# Recognition of a Nudix Hydrolase Domain by a Small Designed Protein

The target was a Nudix hydrolase domain-containing protein from the Patescibacteria group; Nudix enzymes typically hydrolyze nucleoside diphosphates linked to another chemical group. The sequence studied may be one domain of a longer protein.

Target sequence: MNKNLVLVSGAIVFREQHNKPEWFLIKHQDDDVWEIPKVTVRRGESSVRAALRMMGEKAFMTTRVLEEVGRAGGVTNINGKIVPQRYLYYLMLSKSFAKDIIGFPDANWFDYSQTVKKLSSKREKTMLKEARGVYKKWKKERKAKKKNP

The binder was a 94-residue minibinder, and its starting form served as the first lead.

Starting binder sequence: GVEVEVGGTKLEVTLIPTKNGRARVIIDIEVGGVELEMEFNIDLDNASPTLRQILADLRQVLEKFGISEETINEIEIKLTEVFLELVNEALDAQ

This is the structural model for those sequences.
Amino acid sequence: MNKNLVLVSGAIVFREQHNKPEWFLIKHQDDDVWEIPKVTVRRGESSVRAALRMMGEKAFMTTRVLEEVGRAGGVTNINGKIVPQRYLYYLMLSKSFAKDIIGFPDANWFDYSQTVKKLSSKREKTMLKEARGVYKKWKKERKAKKKNP
Amino acid sequence: GVEVEVGGTKLEVTLIPTKNGRARVIIDIEVGGVELEMEFNIDLDNASPTLRQILADLRQVLEKFGISEETINEIEIKLTEVFLELVNEALDAQ
Repeated sequence: MNKNLVLVSGAIVFREQHNKPEWFLIKHQDDDVWEIPKVTVRRGESSVRAALRMMGEKAFMTTRVLEEVGRAGGVTNINGKIVPQRYLYYLMLSKSFAKDIIGFPDANWFDYSQTVKKLSSKREKTMLKEARGVYKKWKKERKAKKKNP
Repeated sequence: GVEVEVGGTKLEVTLIPTKNGRARVIIDIEVGGVELEMEFNIDLDNASPTLRQILADLRQVLEKFGISEETINEIEIKLTEVFLELVNEALDAQ
């Protein structure tokens, strides 16, 4: 295993509205750019736990991880040296309703087409496409389970 | 984003204006069968230091993949042209 690897966990969170998914994006205070929430994985922490922690702490949102949807590579510079990065993305279901709590003041839910339009990163657009595929599979299996418990 | 291709190396440069005269620059690199991404923040009114950092980091990546000096130099020239074009476009849009 590469000791100088930076792991980043991404949370592709959806909720169901009128039998269709809406996807959660954030906009940081210093950026005017919509993105999928992501967080650097801490030492001794799994990438799944990091995604859950981020959503709980910053979005005040209880979520359930359904499946890893994809991975992507990158590099970053630490003290003049290139260090590899790895992004791991998870499809996550929003379980909480926090009507009166504002954990990400610049955050919103969008349908799929609007979500793709707002994302600037090729990495994120690819991961969202994969997440939608996993969502469709999950939805179909859940529908079948309700019919034949 | 704006594509640059030299030999088997492909770059895509995306500049995203943010707040206060700043922007995010994303460099998507396809080299040696691998896709990698770099991100930088720039000050549109003083972009030269960040361009130098982008070129230095890119050279480190390309050298690790064994790309020839001749090819690296060509990539640097083309990337510089694209970067400056994007910065100027962003400044004109302010």

The site on the target combined several surfaces. One strand and its adjoining loop offered acidic residues, Asp31, Asp32 and Glu35, beside the nonpolar Val33. A second region ran from Gly73 through Val75 and Asn77 to Ile82. Between them lay Ser120 and Ser121, followed by the basic pair Lys122 and Arg123.

The starting binder met this site with strands 2, 3 and 4 and with helix 1. Structures and effects on binding alike were judged by computation, not by experiment.

## Trial 1: Ile16Lys and Gln60Ser

Ile16, on binder strand 2, packed against the target's Val33 and Ser120. Gln60, on helix 1, hydrogen-bonded through its side chain to the backbone of the target's Gly80 and Ile82 and also packed on Ile82. The trial combined Ile16Lys with Gln60Ser.

Taken together, the two mutations appear strongly to disfavor binding, by prediction, and the starting design remained the current lead. The variant's modelled placement was too uncertain to compare contacts. Serine is shorter than glutamine and probably could not reach as far, but the pair leaves the blame undivided.

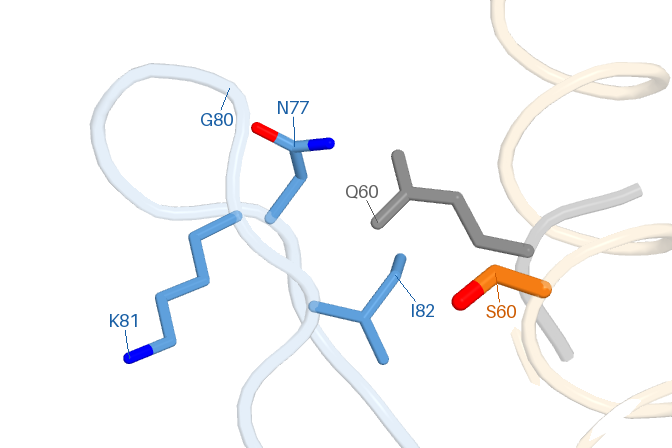
Close-up of Gln60Ser near the target's Asn77, Gly80, Lys81 and Ile82, with the old side chain gray, the new one orange and target residues blue. Only one of the repeated predictions is pictured each time, with dashes for its possible hydrogen bonds; the text counts only contacts that most of the models share.

## Trial 2: Ile16Met and Asp57Tyr

Ile16 was changed again, this time to another nonpolar residue. Its partner mutation was at Asp57 on helix 1, which hydrogen-bonded to the target's Asn77 and packed on Asn77 and Ile82.

Ile16Met with Asp57Tyr may render the binder, relative to the current lead, much less potent at binding the target, according to the model. The lead was unchanged. No dependable arrangement of the new side chains emerged. Tyrosine is far bulkier than aspartate and lacks its charge, so it may have suited the place beside Asn77 poorly.

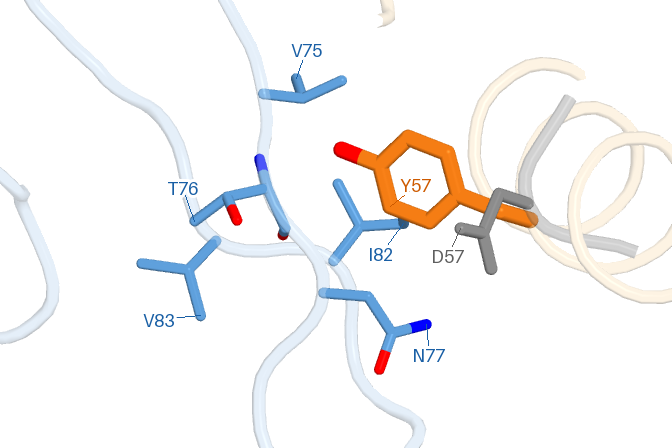
Close-up of Asp57Tyr, with the variant laid onto the earlier design's pose, near the target's Val75, Thr76, Asn77, Ile82 and Val83.

## Trial 3: Met38Leu and Pro49Glu

Met38, on strand 4, packed on the target's Val75. Pro49, on helix 1, had no lasting contact with the target. Met38Leu exchanged one nonpolar side chain for another, while Pro49Glu introduced a negative charge.

One would expect the Met38Leu and Pro49Glu variant, compared with the current lead, to bind the target much more weakly. The lead stood. The new interface could not be modelled with confidence, and the earlier contacts do not explain so large a predicted loss.

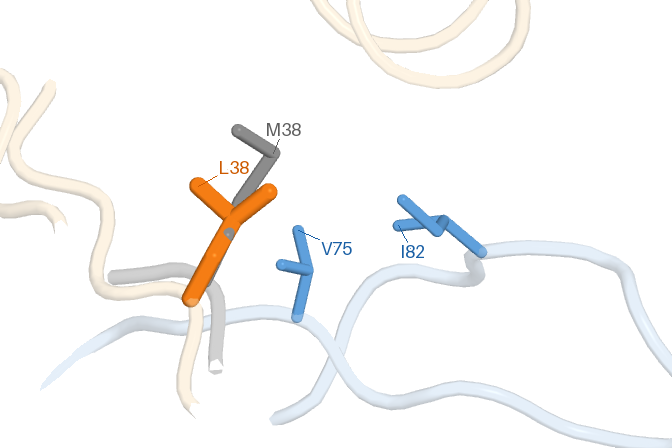
Close-up of Met38Leu near the target's Val75 and Ile82.

## Trial 4: Glu35Gln and Glu39Lys

Both binder residues sat on strand 4. Glu35 made only a light contact with the target's Gly73, whereas Glu39 formed a salt bridge with the target's Arg123. Glu35Gln removed a charge; Glu39Lys reversed one.

Taken together, these mutations appear strongly to disfavor binding in the computed comparison, and the lead did not change. The binding pose was again unclear. A likely contributor is charge: lysine at position 39 would repel Arg123 where glutamate had attracted it.

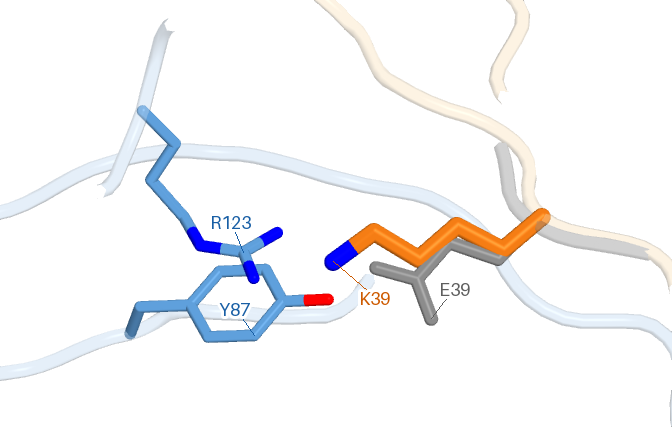
Close-up of Glu39Lys, with the variant laid onto the earlier design's pose, near the target's Tyr87 and Arg123.

## Trial 5: Thr18Pro and Arg24Asn

Thr18, on strand 2, packed on the target's Asp31. Arg24, on strand 3, formed salt bridges with the target's Asp31 and Glu35. The trial joined Thr18Pro to Arg24Asn.

The double mutation may render the binder, relative to the current lead, much less potent at binding the target, the model predicted. The lead was kept. No trustworthy set of new contacts was available, but asparagine carries no charge and so could not replace arginine's salt bridges to the acidic strand.

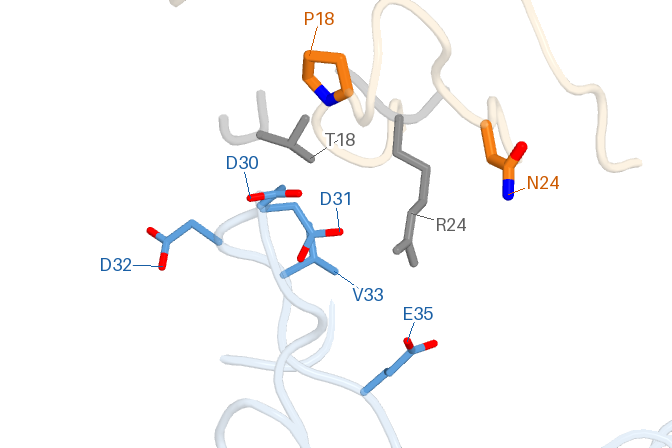
Close-up of Arg24Asn and Thr18Pro near the target's Asp30, Asp31, Asp32, Val33 and Glu35.

## Trial 6: Ile26Tyr and Asn41Arg

Ile26, on strand 3, packed on the target's Ser121. Asn41, on strand 4, had no steady contact with the target. Ile26Tyr brought in an aromatic ring with a hydroxyl group, and Asn41Arg a long, positively charged side chain.

One would expect the Ile26Tyr and Asn41Arg variant, compared with the current lead, to bind the target much more tightly. It became the new lead, carrying both mutations forward. Tyr26 packed on both Ser120 and Ser121, Arg41 formed a salt bridge with Asp31, and the binder's Asp28 now packed on the target's Lys122. The added opposite-charge pairing probably helped, though the trial does not separate it from the effect of tyrosine.

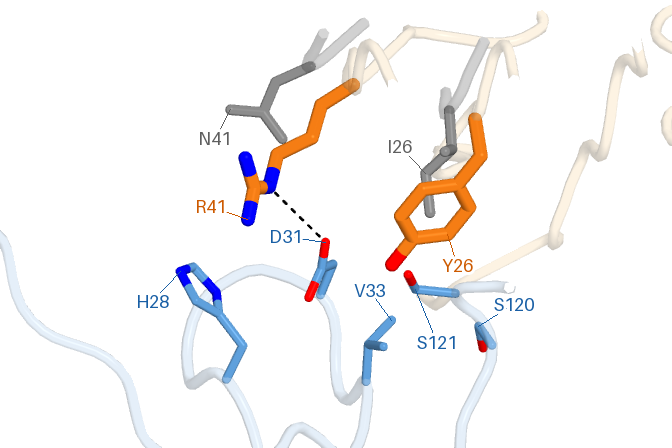
Close-up of Ile26Tyr and Asn41Arg near the target's His28, Asp31, Val33, Ser120 and Ser121.

## Trial 7: Glu5Asp and Thr18Tyr

Glu5, on strand 1, did not steadily touch the target. Thr18 still packed on Asp31. Glu5Asp kept the charge on a shorter side chain, while Thr18Tyr was a large increase in size.

Taken together, the mutations appear strongly to disfavor binding, again as a prediction, so the lead stayed in place. Asp5 remained without contact. Tyr18 packed on the target's Asp30 and Asp31, but nearby contacts shifted: Lys19 lost its hydrogen bond to the backbone of the target's Gln29, Ile16 exchanged Ser120 for Val33, and Leu36 no longer packed on Gly73. Binder Glu39 gained a salt bridge with the target's Lys38. The bulk of tyrosine may have disturbed its neighbors.

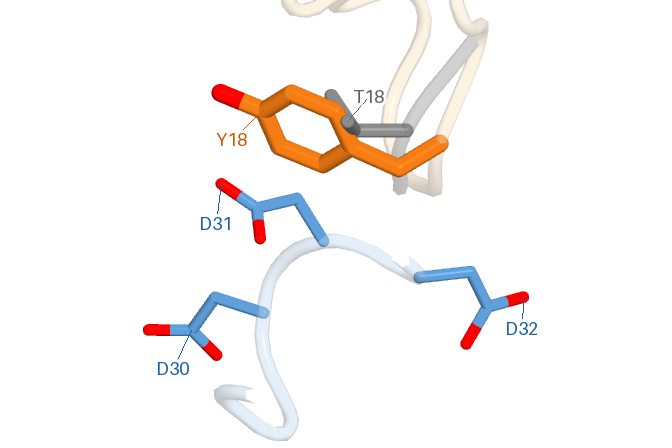
Close-up of Thr18Tyr, with the old binder laid onto the new pose, near the target's Asp30, Asp31 and Asp32.

## Trial 8: Thr18Lys and Leu36Val

Thr18 packed on Asp31, and Leu36, on strand 4, packed on the target's Gly73. Thr18Lys placed a positive charge near the acidic strand; Leu36Val shortened a nonpolar side chain.

This pair may render the binder, relative to the current lead, much less potent at binding the target, by the model's estimate. The lead was retained. The variant had no reliable pose. Opposite charge alone would have argued for Lys18, so the contacts leave this result unexplained.

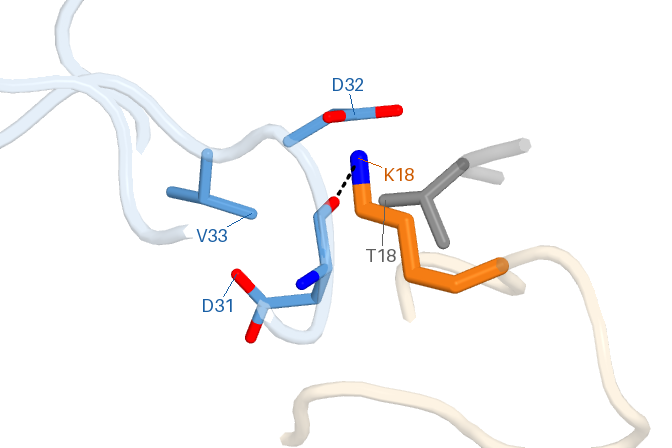
Close-up of Thr18Lys near the target's Asp31, Asp32 and Val33.

## Trial 9: Asp28Asn and Lys64Met

Asp28, on strand 3, packed on the target's Lys122. Lys64, on helix 1, only grazed Ile82. Asp28Asn removed a negative charge, and Lys64Met replaced a charged side chain with a nonpolar one.

One would expect the Asp28Asn and Lys64Met variant, compared with the current lead, to bind the target more tightly. Both mutations were carried forward in the new lead. Asn28 still packed on Lys122, while Met64 lightly touched Ile82 and Pro84. Elsewhere, Tyr26 gained a hydrogen bond to Ser120, and Glu37 lost a backbone-to-backbone hydrogen bond with Val75. A nonpolar residue plausibly suits the neighborhood of Ile82 better than lysine, but the separate contributions are unknown.

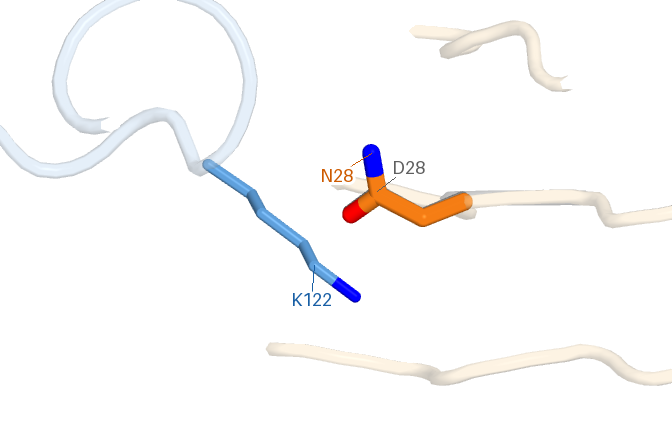
Close-up of Asp28Asn near the target's Lys122.

## Trial 10: Tyr26Ile and Arg41Ser

In the lead, Tyr26 hydrogen-bonded to Ser120 and packed on Ser120 and Ser121. Arg41 formed salt bridges with Asp30 and Asp31. Tyr26Ile restored the starting residue, whereas Arg41Ser introduced a small, uncharged one.

Taken together, the changes appear strongly to disfavor binding, the computation suggested, and the lead held. Ile26 packed only on Ser121, and Ser41 had no steady contact. Glu37 lost its side-chain hydrogen bonds to the backbone of Lys122 and Arg123, although it regained the backbone link to Val75 and packed on Arg123, with which Glu39 formed a salt bridge. The lost polar and charged contacts probably outweighed these gains.

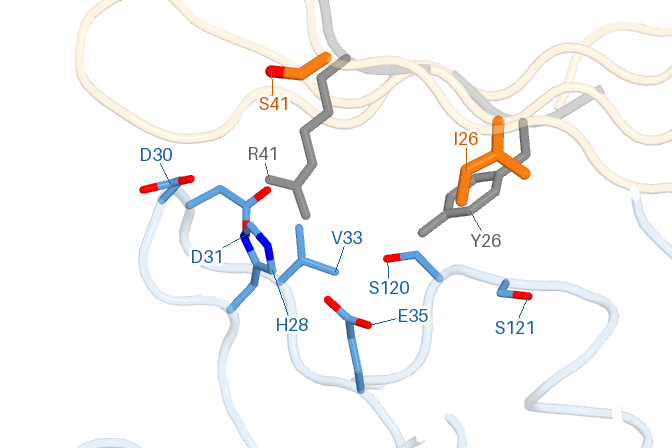
Close-up of Tyr26Ile and Arg41Ser near the target's His28, Asp30, Asp31, Val33, Glu35, Ser120 and Ser121.

## Trial 11: Ile42Ala and Ser48Glu

Neither Ile42, on strand 4, nor Ser48, on helix 1, steadily touched the target. Ile42Ala trimmed a nonpolar side chain, and Ser48Glu added a negative charge.

The double mutation may render the binder, relative to the current lead, more potent at binding the target, by prediction. It became the new lead with both changes retained. Ala42 and Glu48 still made no steady contact. Met64 now packed on Ile82, but this modest shift does not establish why the variant fared better.

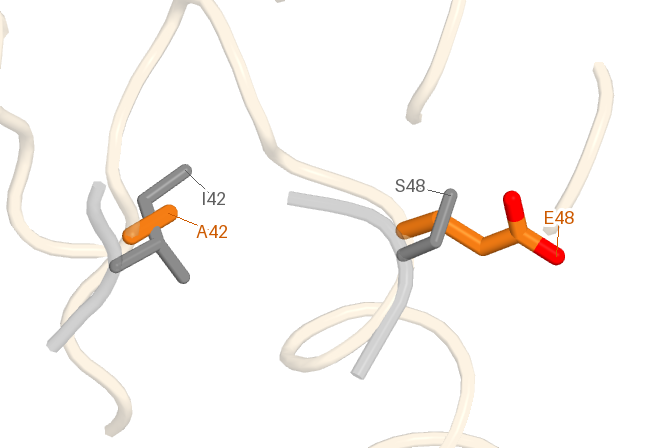
Close-up of Ile42Ala and Ser48Glu, with no target residue close enough to be drawn.

## Trial 12: Glu35Gln and Arg41Asn

Binder Glu35 lightly touched Gly73, and Arg41 held its salt bridge with Asp31. Glu35Gln and Arg41Asn each replaced a charged side chain with a neutral one.

One would expect the Glu35Gln and Arg41Asn variant, compared with the current lead, to bind the target more weakly. The lead was unaltered. Gln35 kept the light contact with Gly73, while Asn41 made only a slight one with Asp31. Loss of the salt bridge is a reasonable explanation, though Glu35Gln may also have contributed.

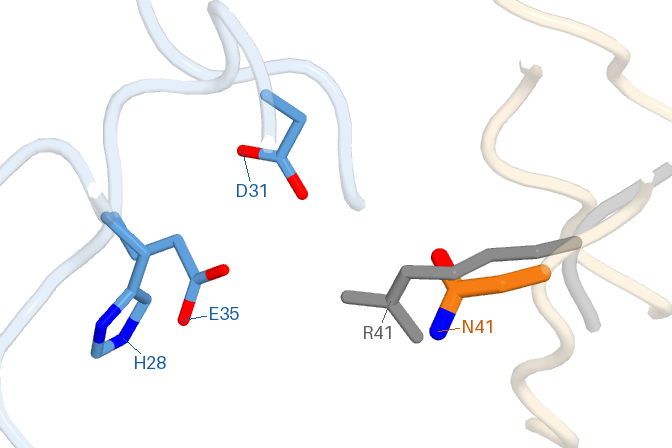
Close-up of Arg41Asn near the target's His28, Asp31 and Glu35.

## Trial 13: Glu35Asp and Glu37Ala

Glu35 still touched Gly73 lightly. Glu37, also on strand 4, was far more engaged: its side chain formed a salt bridge with Arg123 and hydrogen bonds to Ser121 and to the backbone of Lys122 and Arg123, while its own backbone hydrogen-bonded with Gly73. Glu35Asp shortened an acid; Glu37Ala removed one.

Taken together, the mutations appear strongly to disfavor binding, in the model's judgment, and the lead remained. Asp35 kept its light touch. Ala37 retained only backbone hydrogen bonds, with Gly73 and Val75, and Asn28 ceased to pack on Lys122. Alanine could not replace glutamate's charged and polar side-chain contacts, a likely cause of much of the loss.

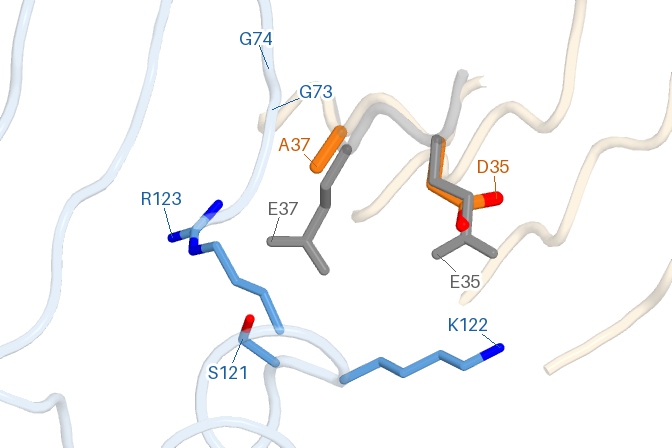
Close-up of Glu37Ala and Glu35Asp near the target's Gly73, Gly74, Ser121, Lys122 and Arg123.

## Trial 14: Asp57Asn and Gln60Glu

Asp57 hydrogen-bonded to Asn77 and packed on Asn77 and Ile82. Gln60 hydrogen-bonded to the backbone of Gly80 and Ile82 and packed on Ile82. Asp57Asn removed a charge, while Gln60Glu added one at similar size.

This pair may render the binder, relative to the current lead, less potent at binding the target, as modelled. The lead was preserved. Asn57 kept its hydrogen bond but lost its packing; Glu60 kept its packing but lost its hydrogen bonds. Met64 also stopped packing on Ile82, and Glu37 gained a backbone hydrogen bond with Val75. The lost helix contacts probably mattered, without showing which mutation cost more.

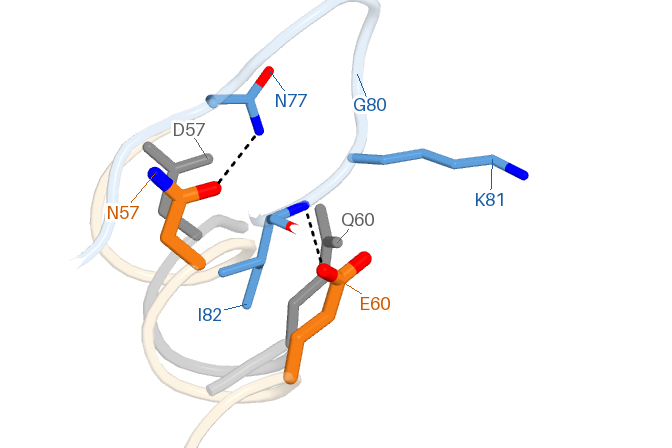
Close-up of Gln60Glu and Asp57Asn near the target's Asn77, Gly80, Lys81 and Ile82.

## Trial 15: Tyr26Met and Glu37Ala

Tyr26 hydrogen-bonded to Ser120 and packed on both serines, and Glu37 held the network around Ser121, Lys122 and Arg123. Tyr26Met substituted a flexible nonpolar side chain, and Glu37Ala again removed the acid.

One would expect the Tyr26Met and Glu37Ala variant, compared with the current lead, to bind the target much more weakly. The lead did not change. Met26 still packed on both serines but lacked the hydrogen bond, and Ala37 kept only a backbone hydrogen bond, with Val75. Binder Glu35 gained a salt bridge with Lys122, while Glu12 lost its own and Asn28 lost its packing there. Both new side chains lack the polar groups they replaced, which probably explains part of the result.

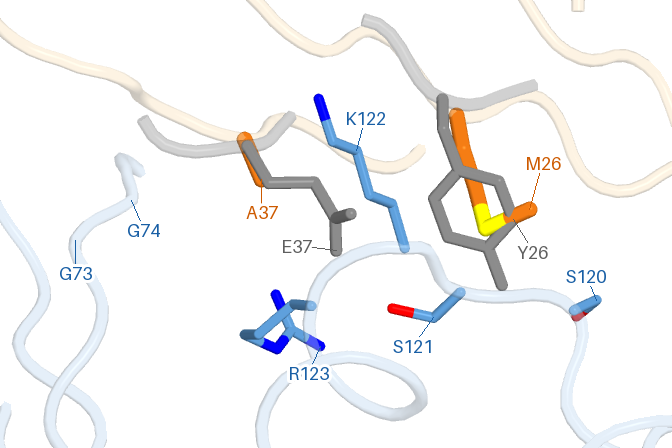
Close-up of Glu37Ala and Tyr26Met near the target's Gly73, Gly74, Ser120, Ser121, Lys122 and Arg123.

## The Final Lead

The overall best was the lead established in Trial 11, predicted to bind far better than the starting design. It carried Ile26Tyr, Asp28Asn, Asn41Arg, Ile42Ala, Ser48Glu and Lys64Met.

Final binder sequence: GVEVEVGGTKLEVTLIPTKNGRARVYINIEVGGVELEMEFRADLDNAEPTLRQILADLRQVLEMFGISEETINEIEIKLTEVFLELVNEALDAQ

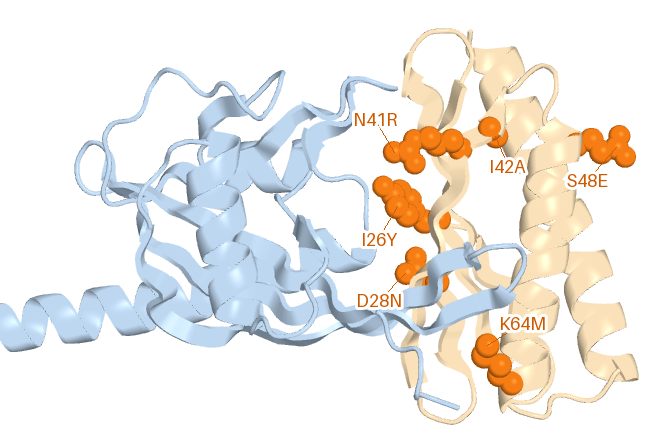
The whole final complex, with the target pale blue, the binder pale orange and the side chains that differ from the start shown as orange spheres.

## What This Target Wants from a Binder

The predictions favor positive charge facing the target's acidic strand. Arg24 and Arg41 filled this role, and variants that lost either one fared worse, though always alongside another mutation. Lys18 was no improvement, so added charge does not appear helpful everywhere.

Beside Ser120 and Ser121, the predictions favor tyrosine at position 26, which can both pack and hydrogen-bond; isoleucine and methionine fared worse in paired trials. Near Lys122 and Arg123, they favor an acid at position 37. Glu37Ala did badly with two different partners. Reversing the charge at position 39 also looks unwise.

On helix 1, the predictions favor keeping Asp57 and Gln60 near Asn77, Gly80 and Ile82, since every replacement tried there came with a loss. Nonpolar side chains fit the surface around Val75 and Ile82, where Met38, Val61 and Met64 packed, yet even the mild Met38Leu belonged to a losing pair.

Crowding or reshaping position 18 is best avoided, as is changing Ile16 without good reason. Because every trial paired two mutations, these remain cautious lessons; single changes would be needed to assign each effect.